# Designing a minibinder against a Bifidobacterium HAD-superfamily hydrolase

The target is a HAD-superfamily hydrolase (subfamily IA, variant 3) from Bifidobacterium; the sequence shown may be one domain of it.

Target sequence: MSGANAGVVDNVIFDFGGVLVDWQPRLALEGEYPDGVIDALLDPEDEWGFWRFNDLSDAGWSQERILADYESDHGPAVAWVLRTYFAHVERTFPAMIAGMEKLMEDLRASGLRLWGLSNISGSSAVVLHDKFEPIRRLDGIVTSGEEMVRKPDPLIYQLLLRRFGLEAGRCVFVDDRPVNVAAARKLGIHGLEFRGAQQLREDLRALGLEL

Starting minibinder: SDDDRRRRRWLRRLFKFFQGMSPDEIVEFLERNPGLLSPEEMVEVVAYVLAMLRDASGDDGSSSSGRFRLSPSELRELLRDILRRYAALLRRRR

Predicted starting complex, target first:
Amino acid sequence: MSGANAGVVDNVIFDFGGVLVDWQPRLALEGEYPDGVIDALLDPEDEWGFWRFNDLSDAGWSQERILADYESDHGPAVAWVLRTYFAHVERTFPAMIAGMEKLMEDLRASGLRLWGLSNISGSSAVVLHDKFEPIRRLDGIVTSGEEMVRKPDPLIYQLLLRRFGLEAGRCVFVDDRPVNVAAARKLGIHGLEFRGAQQLREDLRALGLEL
Amino acid sequence: SDDDRRRRRWLRRLFKFFQGMSPDEIVEFLERNPGLLSPEEMVEVVAYVLAMLRDASGDDGSSSSGRFRLSPSELRELLRDILRRYAALLRRRR
């Protein structure tokens, strides 16, 4: 990317989970079920399919379809645990990531437009929008659940650029997953791997932004 | 029938889901999911938990070691009450 284009960066595109908001799926079920049930559902080896079905939700499957298929696999009693999870999704996003609300304010005060690009279900995107004023203030959002295509597929980045009339070389894309950052870079977007708000401020300053 | 076969498969999945859980955790699960198991299925689950409690009470300070809210005897009484209730429901369906 040329230094002249670095001086004209005027758009920042944020991932949601792990960048703007903290996502803690366990919190949907605390107080509803004991730890043993929650541990089984959220097993890192995905014996009970929570992570696979979460990926399908992010890819645009409705909760109704997911619950029906999940019940077919595991029966109604276990499926009720997943239904309870869906009923309390708002709890899974307890807070903005530390420092990110202030960073977004500073970027906006510097004249930048701010966008969202997230692998997230449509229903969870509504929850985030309702819960967090900084997300409501984004200039636009593209989600995998709505578009039925996900990062790192180039189509979702291209869709965002076209929908909002953005030029790739004038955009920064911020994501905590290296494969998503790499996909943005292949399209001429300035990709930055997120490791925290302070590191991101430093990386943005290195691109010439006054923060 | 195909429905009976499906329900048995689901019951086996449920027992696998319970693996690694304490009896107290299973009881709490059952209390939060009433009506999602047939009376016949509930009888089998309660029998499963009572067997766990009987095995544990033979030597087990661990079931009362702060992992359980209820003593083994209190859990046994609760489970027997649940079983009695569901056994009565099975008789009415005949």

The structures here are modelled, and everything said about binding is a prediction drawn from them, not a measurement.

1. The first variant joins Trp10→His/Arg76→Glu. Trp10, in the binder's first helix, hydrogen-bonds to the backbone of target Glu71 and Ser72 and packs against target His74, Gly75 and Pro76. Arg76, in the fourth helix, has no lasting contact with the target. The binder with both mutations should bind the target far less avidly than the starting design, which remains the working design. His10 now packs only on Gly75 and Pro76, and binder Arg32 loses its hydrogen bond to the backbone of target Gly31. The missing hydrogen bonds at position 10 probably contribute, though the pair cannot be separated.

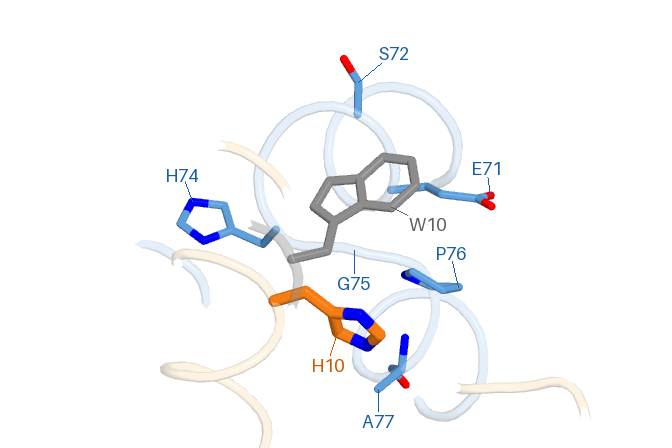
Close-up of Trp10→His, with the old side chain in gray, the new one in orange and target residues Glu71, Ser72, His74, Gly75, Pro76 and Ala77 in blue. In every panel, a dashed line is a polar contact in that particular model; only those that persist from model to model count as bonds in the text.

2. Next comes Arg9→Leu/Met21→Asn/Glu25→Gly/Glu28→Ile. In the working design, Arg9 hydrogen-bonds to the backbone of target Ser72, Met21 packs on target Gly36 and Val37 from a loop, Glu25 packs on target Pro34 and hydrogen-bonds to the backbone of Gly36, and Glu28 also lies against Pro34. The predicted class of this mutant is strongly affinity-reducing, so none of it is kept. The model gives no reliable placement for the new side chains. Leucine cannot replace arginine's hydrogen bond and glycine has no side chain to offer, which may explain part of the loss.

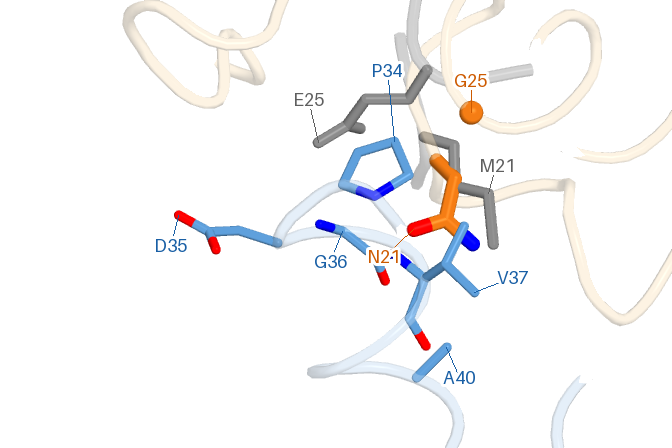
Close-up of Met21→Asn and Glu25→Gly beside target residues Pro34, Asp35, Gly36, Val37 and Ala40.

3. This variant carries Trp10→His/Phe68→Val/Ser73→Glu/Arg85→Lys. Trp10 has the contacts described above; Phe68, in a loop, and Ser73 and Arg85, both in the fourth helix, have no steady contact with the target. Carrying these four mutations, the binder is predicted to bind much worse than the working design, which stands. No trustworthy arrangement emerges for the mutated residues, so the contacts cannot say which change matters. Position 10 is the only one of the four that met the target beforehand, which makes it a reasonable suspect but no more.

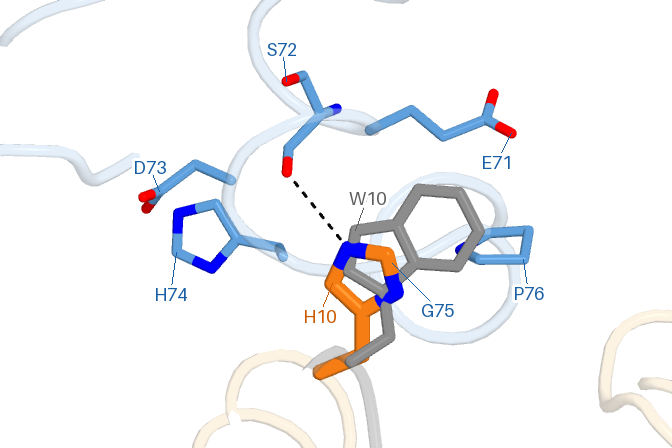
Close-up of Trp10→His near target residues Glu71, Ser72, Asp73, His74, Gly75 and Pro76.

4. Here the set is Trp10→His/Phe17→Leu/Glu25→Gln/Leu36→Val. Besides Trp10 and Glu25, already described, it alters Phe17, which packs on target Val37, Ala40, Trp48 and Val78, and Leu36, in the second helix, which packs on target Ala77 and Trp80. The binder bearing this set is predicted to engage the target far less tightly than the working design does, and it is set aside. The interface is not confidently modelled. Phe17 and Leu36 both give way to smaller nonpolar side chains, so reduced hydrophobic packing is a plausible contributor.

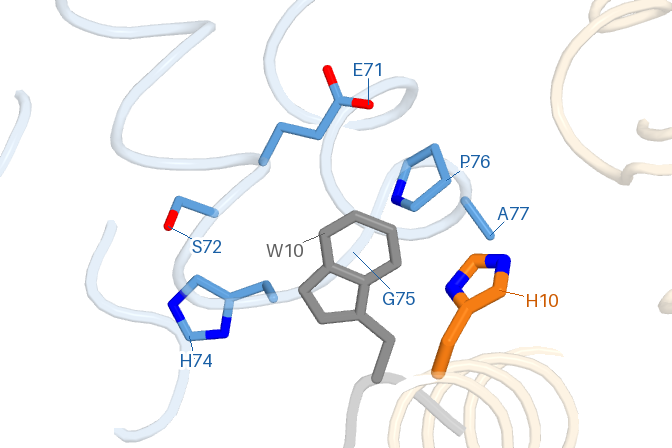
Close-up of Trp10→His with target residues Glu71, Ser72, His74, Gly75, Pro76 and Ala77.

5. The fifth variant is Trp10→Met/Phe17→Ile/Glu28→Phe/Leu37→Ile. Three of these positions contact the target as before; Leu37, in the loop after the second helix, only grazes target Ala77. Together the mutations are expected to weaken binding greatly, and the working design is unchanged. The new contacts cannot be read with confidence. Methionine and isoleucine both lack the aromatic rings they replace, and methionine cannot supply tryptophan's hydrogen bonds, so losses at positions 10 and 17 are likely but not proven.

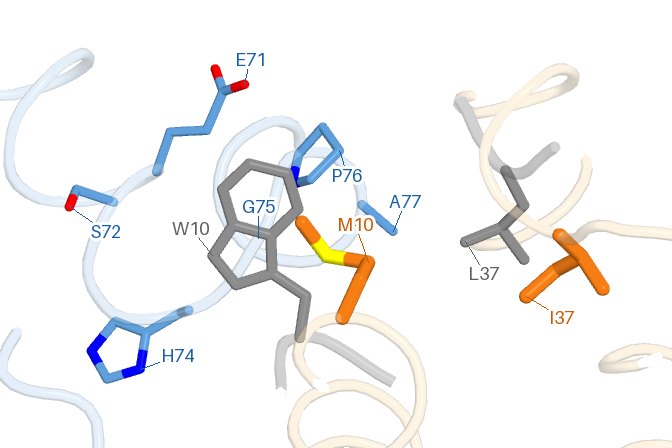
Close-up of Trp10→Met and Leu37→Ile, the variant laid onto the earlier design's pose, with target residues Glu71, Ser72, His74, Gly75, Pro76 and Ala77.

6. Lys16→Ile/Glu25→Phe changes two charged residues to nonpolar ones. Lys16, in the first helix, forms a salt bridge with target Glu47 and packs on target Trp48; Glu25 packs on target Pro34 and hydrogen-bonds to the backbone of Gly36. According to the prediction, this variant binds the target far worse than the working design, which is retained. The model leaves the new side chains' positions uncertain. Isoleucine carries no charge to pair with Glu47, a likely cost, although the phenylalanine may share the blame.

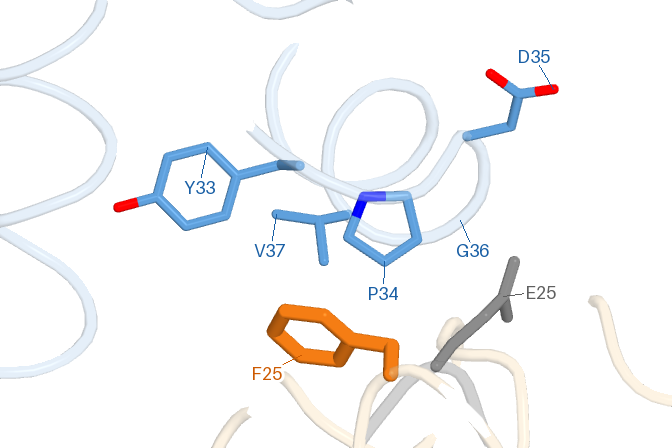
Close-up of Glu25→Phe beside target residues Tyr33, Pro34, Asp35, Gly36 and Val37.

7. The next combination is Trp10→His/Leu36→Phe/Glu41→Gln/Leu70→Arg. Trp10 and Leu36 touch the target as before, whereas Glu41, in the third helix, and Leu70, in a loop, make no steady contact. The binder with these mutations should bind the target much less avidly than the working design, so nothing carries forward. With no dependable pose for the mutated residues, the contacts do not explain the drop or assign it to one position.

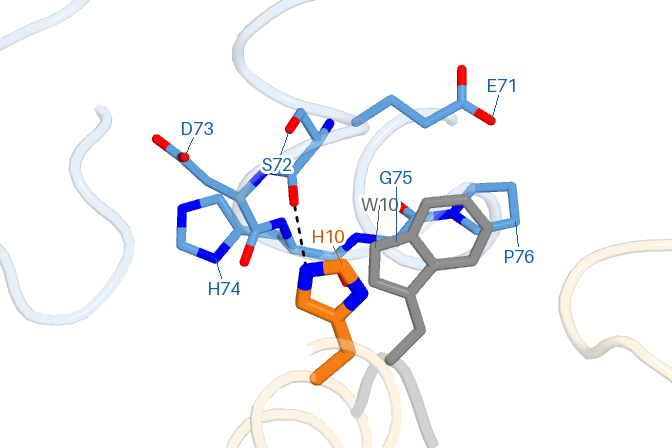
Close-up of Trp10→His with target residues Glu71, Ser72, Asp73, His74, Gly75 and Pro76.

8. Trp10→His/Glu25→Asp/Asn33→Val/Glu41→Gln follows. Asn33, in the second helix, hydrogen-bonds to target Tyr33 and packs on target Trp80; the other three positions are as described. The mutant is classed, by prediction, as affinity-enhancing, and all four mutations pass into the working design. His10 keeps the hydrogen bonds to the backbone of Glu71 and Ser72 and the packing on His74 and Gly75. Asp25 keeps both of glutamate's contacts, and Val33 packs on Ala77 and Trp80. Gln41 still meets nothing, while Leu14 loses its packing on Ala77 and Arg32 its hydrogen bond to Gly31. Nonpolar valine plausibly suits its nonpolar neighbors, but the gain belongs to the set.

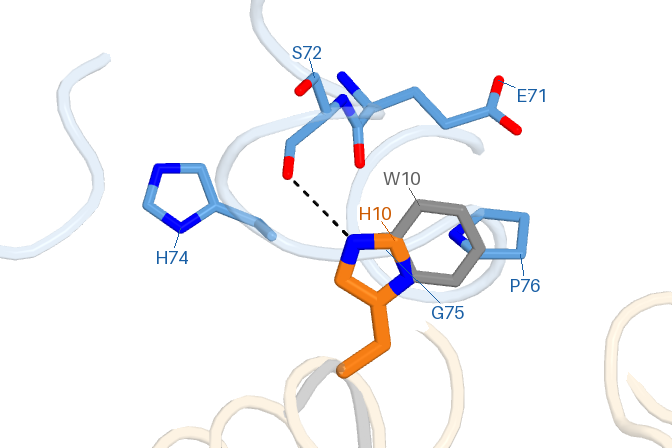
Close-up of Trp10→His with target residues Glu71, Ser72, His74, Gly75 and Pro76.

9. From this new working design comes His10→Asn/Arg13→Glu/Phe17→Ile/Leu36→Phe. Arg13, in the first helix, packs on target Trp48 and His74 and hydrogen-bonds to His74; Leu36 now packs on target Pro76, Ala77 and Trp80. Carrying the four mutations, the binder is predicted to bind far worse than the working design, which stays in place. Asn10 reaches only Gly75, Glu13 keeps His74 but leaves Trp48, and Ile17 loses Val37 and Ala40. Phe36 holds its contacts, and Arg32 gains a salt bridge with target Glu32. Met21 and Asp25 each lose a contact with Gly36. The smaller isoleucine probably fills its site less well, but it is only one of several changes.

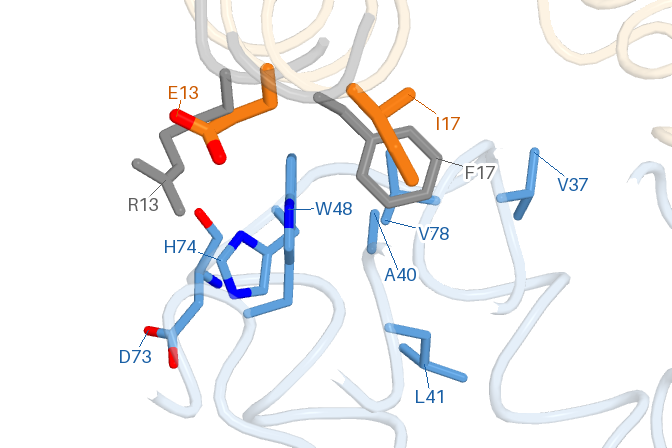
Close-up of Arg13→Glu and Phe17→Ile with target residues Val37, Ala40, Leu41, Trp48, Asp73, His74 and Val78.

10. Leu14→Phe/Leu36→Gln alters two leucines. Leu14, in the first helix, makes only light contact with target Ala77 and Val78; Leu36 packs on Pro76, Ala77 and Trp80. The binder bearing this pair is predicted to engage the target far less tightly than the working design does, and neither mutation is kept. Phe14 packs more firmly on Ala77, while Gln36 keeps Ala77 and Trp80 but loses Pro76. A polar amide is a poor match for this largely nonpolar patch, which may outweigh the contact gained at position 14.

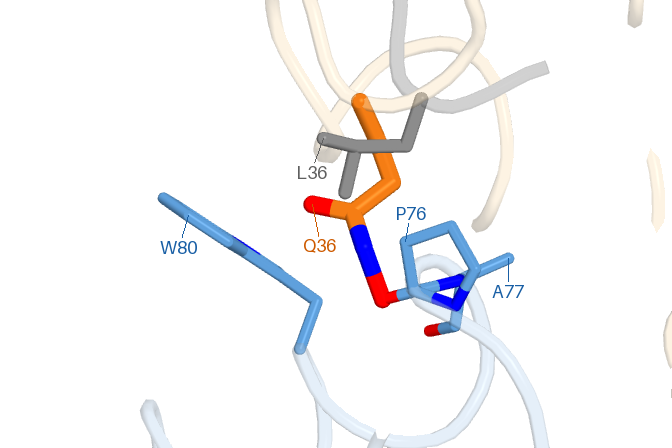
Close-up of Leu36→Gln with target residues Pro76, Ala77 and Trp80.

11. This variant combines Arg9→Lys/Glu28→Tyr/Phe29→Tyr/Leu36→Phe. Phe29, in the second helix, packs on target Tyr33, Val37, Ala77 and Val81; the other three positions keep their earlier roles. The set is expected to weaken binding, though the predicted loss is less severe than in the preceding variants that fell short, and the working design stays. Lys9 preserves the hydrogen bond to Ser72, and Tyr28 adds Tyr33 to its packing on Pro34. Tyr29 hydrogen-bonds to the backbone of Ala77 and Val78 but no longer packs on Ala77, and Phe36 also loses Ala77. Binder Pro34 now packs on Trp80, while Val33 leaves it. With gains and losses this mixed, the contacts do not clearly explain the result.

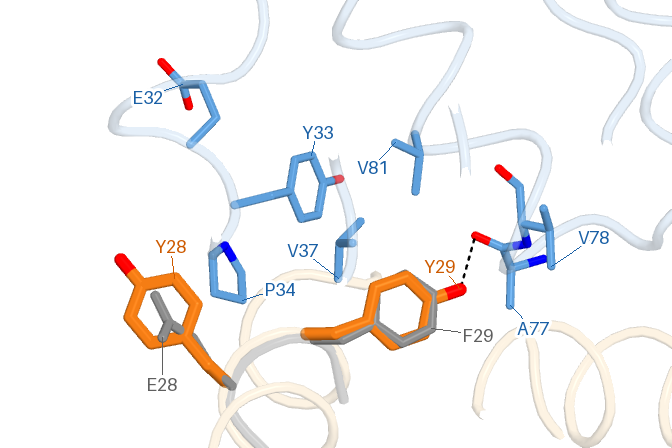
Close-up of Glu28→Tyr and Phe29→Tyr with target residues Glu32, Tyr33, Pro34, Val37, Ala77, Val78 and Val81.

12. Lys16→Tyr/Phe29→Asn touches both main helices of the interface. Lys16 pairs with target Glu47 and packs on Trp48; Phe29 sits among Tyr33, Val37, Ala77 and Val81. According to the prediction, this variant binds the target far worse than the working design, which is kept. Neither new side chain has a well-defined place in the model. Asparagine is small and polar where a large nonpolar ring had been, and that mismatch is a likely part of the cost.

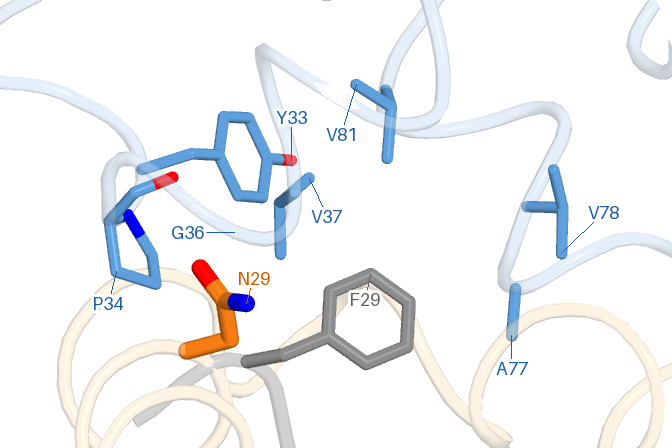
Close-up of Phe29→Asn, the variant laid onto the earlier design's pose, with target residues Tyr33, Pro34, Gly36, Val37, Ala77, Val78 and Val81.

13. Asp25→Phe/Leu36→Phe puts an aromatic ring at two positions in the second helix. Asp25 packs on target Pro34 and hydrogen-bonds to the backbone of Gly36; Leu36 packs on Pro76, Ala77 and Trp80. The binder with both mutations should bind the target far less avidly than the working design, so both are dropped. Phe25 packs on Pro34 and Val37 without the hydrogen bond, and Phe36 loses Trp80. Leu14 regains Ala77 and binder Pro34 picks up Trp80. These partly offsetting changes leave the size of the predicted loss unexplained.

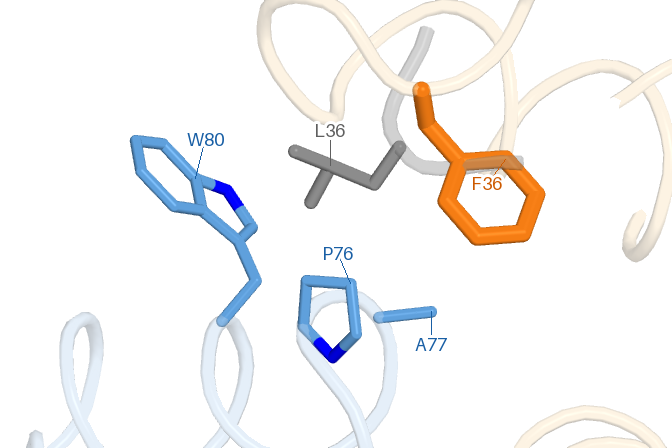
Close-up of Leu36→Phe with target residues Pro76, Ala77 and Trp80.

14. The next set is Phe17→Asn/Glu28→Gln/Phe29→Leu/Arg32→Lys. Phe17 and Phe29 pack into the nonpolar parts of the site, Glu28 lies on target Pro34, and Arg32 hydrogen-bonds to the backbone of target Glu32 while packing on Glu32 and Tyr33. The mutant's predicted class is strongly affinity-reducing, and the working design is unaltered. Its modelled contacts are too uncertain to interpret. Polar asparagine in place of Phe17, beside Val37, Ala40 and Val78, is a probable liability, though three other mutations accompany it.

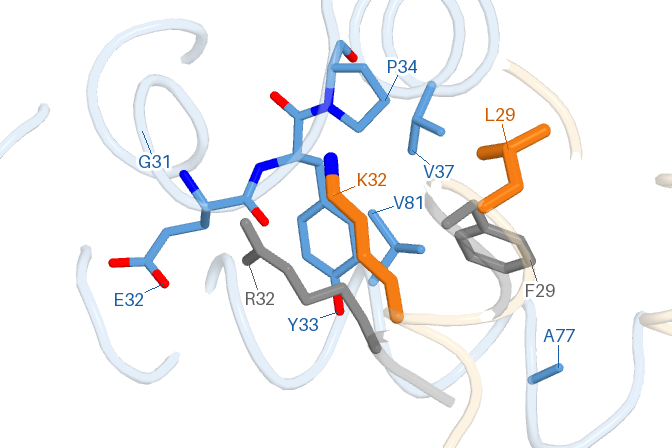
Close-up of Phe29→Leu and Arg32→Lys, the variant laid onto the earlier design's pose, with target residues Gly31, Glu32, Tyr33, Pro34, Val37, Ala77 and Val81.

15. Leu14→Ile/Glu28→Arg pairs a conservative swap with a reversal of charge. Leu14 lightly touches target Ala77 and Val78, and Glu28 packs on target Pro34. Carrying both, the binder is predicted to bind about like the working design, which is not replaced. Ile14 makes the same light contacts, Arg28 still packs on Pro34, and Arg32 gains a salt bridge with target Glu32. Packing against proline does not depend on the sign of a charge, which fits the near-neutral outcome.

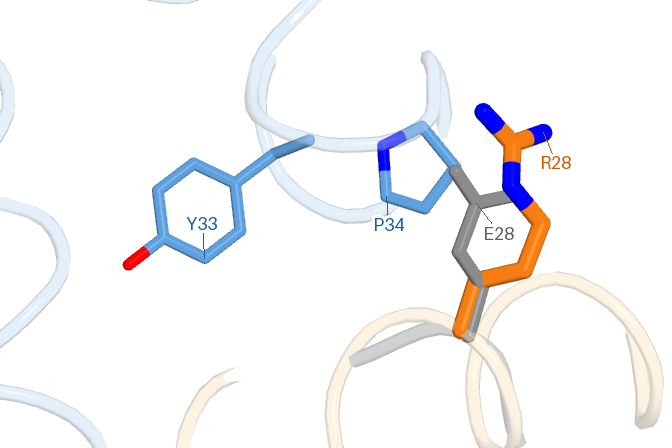
Close-up of Glu28→Arg with target residues Tyr33 and Pro34.

16. Arg9→Thr/His10→Ile/Asp25→Asn/Leu36→Tyr changes four contact positions. Arg9 and His10 hydrogen-bond to target backbone at Ser72 and at Glu71 and Ser72, respectively; Asp25 and Leu36 contact the target as before. The binder bearing these mutations is predicted to engage the target far less tightly than the working design does, and all four are discarded. The altered interface has no reliable modelled arrangement. Isoleucine's side chain cannot hydrogen-bond, so losing His10 may well hurt, but the set does not isolate it.

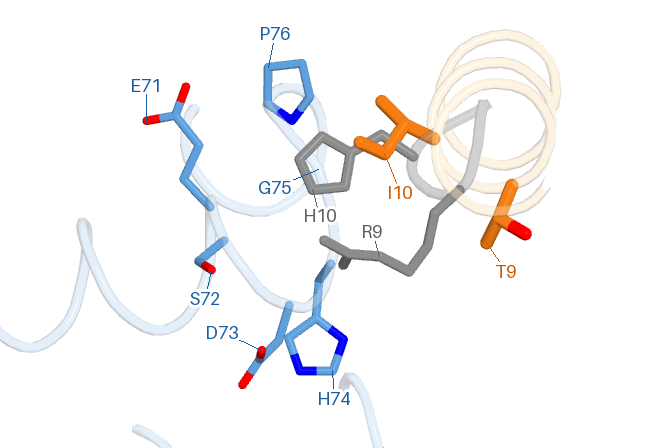
Close-up of Arg9→Thr and His10→Ile with target residues Glu71, Ser72, Asp73, His74, Gly75 and Pro76.

17. Ala51→Arg/Leu70→Arg adds two positive charges, one in the third helix and one in a loop. Neither original residue has a steady contact with the target. The pair is expected to improve binding, and both arginines join the working design. Neither touches the target directly. Elsewhere, Arg13 gains a salt bridge with target Glu47, while Asp25 loses its hydrogen bond to Gly36. The new salt bridge may help, but the contacts do not show how the two distant mutations would produce it.

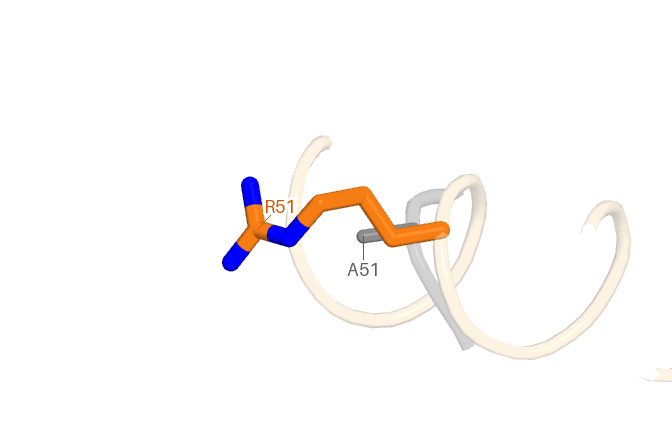
Close-up of Ala51→Arg, where no target residue is close enough to be drawn.

18. The last variant is Arg13→Leu/Leu36→Gly. Arg13 now has its salt bridge with target Glu47 as well as packing on Trp48 and His74 and a hydrogen bond to His74; Leu36 packs on Pro76, Ala77 and Trp80. According to the prediction, this variant binds the target far worse than the working design. Leu13 merely brushes Asp73 and His74, and Gly36 only skims Pro76 and Ala77. Lys16 and Phe17 both lose Trp48, while binder Pro34 gains Trp80 and Leu37 gains Ala77. Leucine cannot form the salt bridge and glycine has no side chain to pack, so both mutations plausibly contribute.

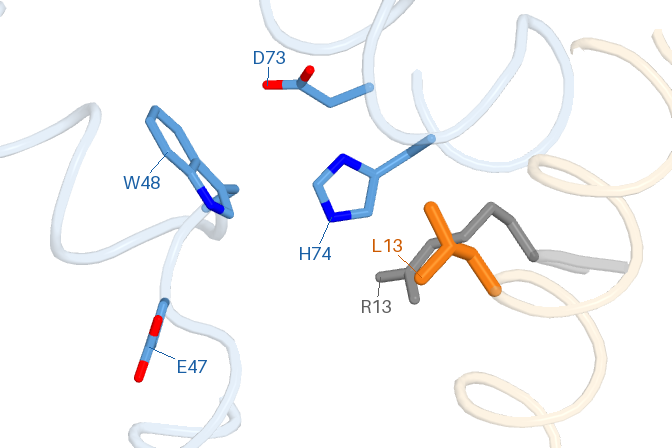
Close-up of Arg13→Leu with target residues Glu47, Trp48, Asp73 and His74.

The best design overall is therefore the one from variant 17. It differs from the start by Trp10→His, Glu25→Asp, Asn33→Val, Glu41→Gln, Ala51→Arg and Leu70→Arg, and is predicted to bind better than the starting design.

Final minibinder: SDDDRRRRRHLRRLFKFFQGMSPDDIVEFLERVPGLLSPEQMVEVVAYVLRMLRDASGDDGSSSSGRFRRSPSELRELLRDILRRYAALLRRRR

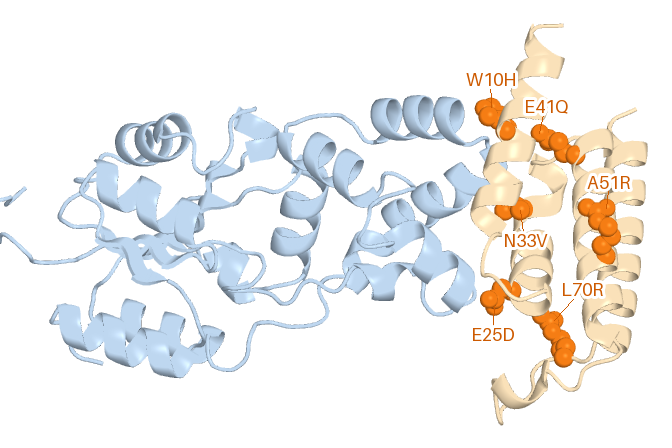
The whole final complex, with the target in pale blue, the binder in pale orange and the side chains that differ from the start as orange spheres.

**What this target wants from a binder**

Two binder helices carry the interface, and the predictions favor a nonpolar center with charged and hydrogen-bonding residues around it. At the center, Phe17 and Phe29 meet Val37, Ala40, Ala77, Val78 and Val81 of the target, and every replacement tried at either position belongs to a variant predicted to be weaker. Leu36 follows the same pattern: larger, smaller and polar substitutes all appear only in losing sets. Val33 suits Ala77 and Trp80.

Around that center, the predictions favor positive charge at positions 13 and 16, facing Glu47 and Trp48, and a hydrogen-bonding side chain at positions 9 and 10, facing the backbone of Glu71 and Ser72. Histidine at position 10 is favored only in the company found in variant 8; it also appears in several losing sets. Aspartate works at position 25, even without its hydrogen bond to Gly36. Positions 14 and 28 look more forgiving, since isoleucine and arginine there, made together, are predicted to be nearly neutral. Arginines at 51 and 70 are favored as a pair despite touching nothing.

The predictions advise against polar groups in the nonpolar center, and against removing the positive charges that face Glu47. Since every variant combines at least two mutations, these are patterns across sets, not the measured effect of any single residue.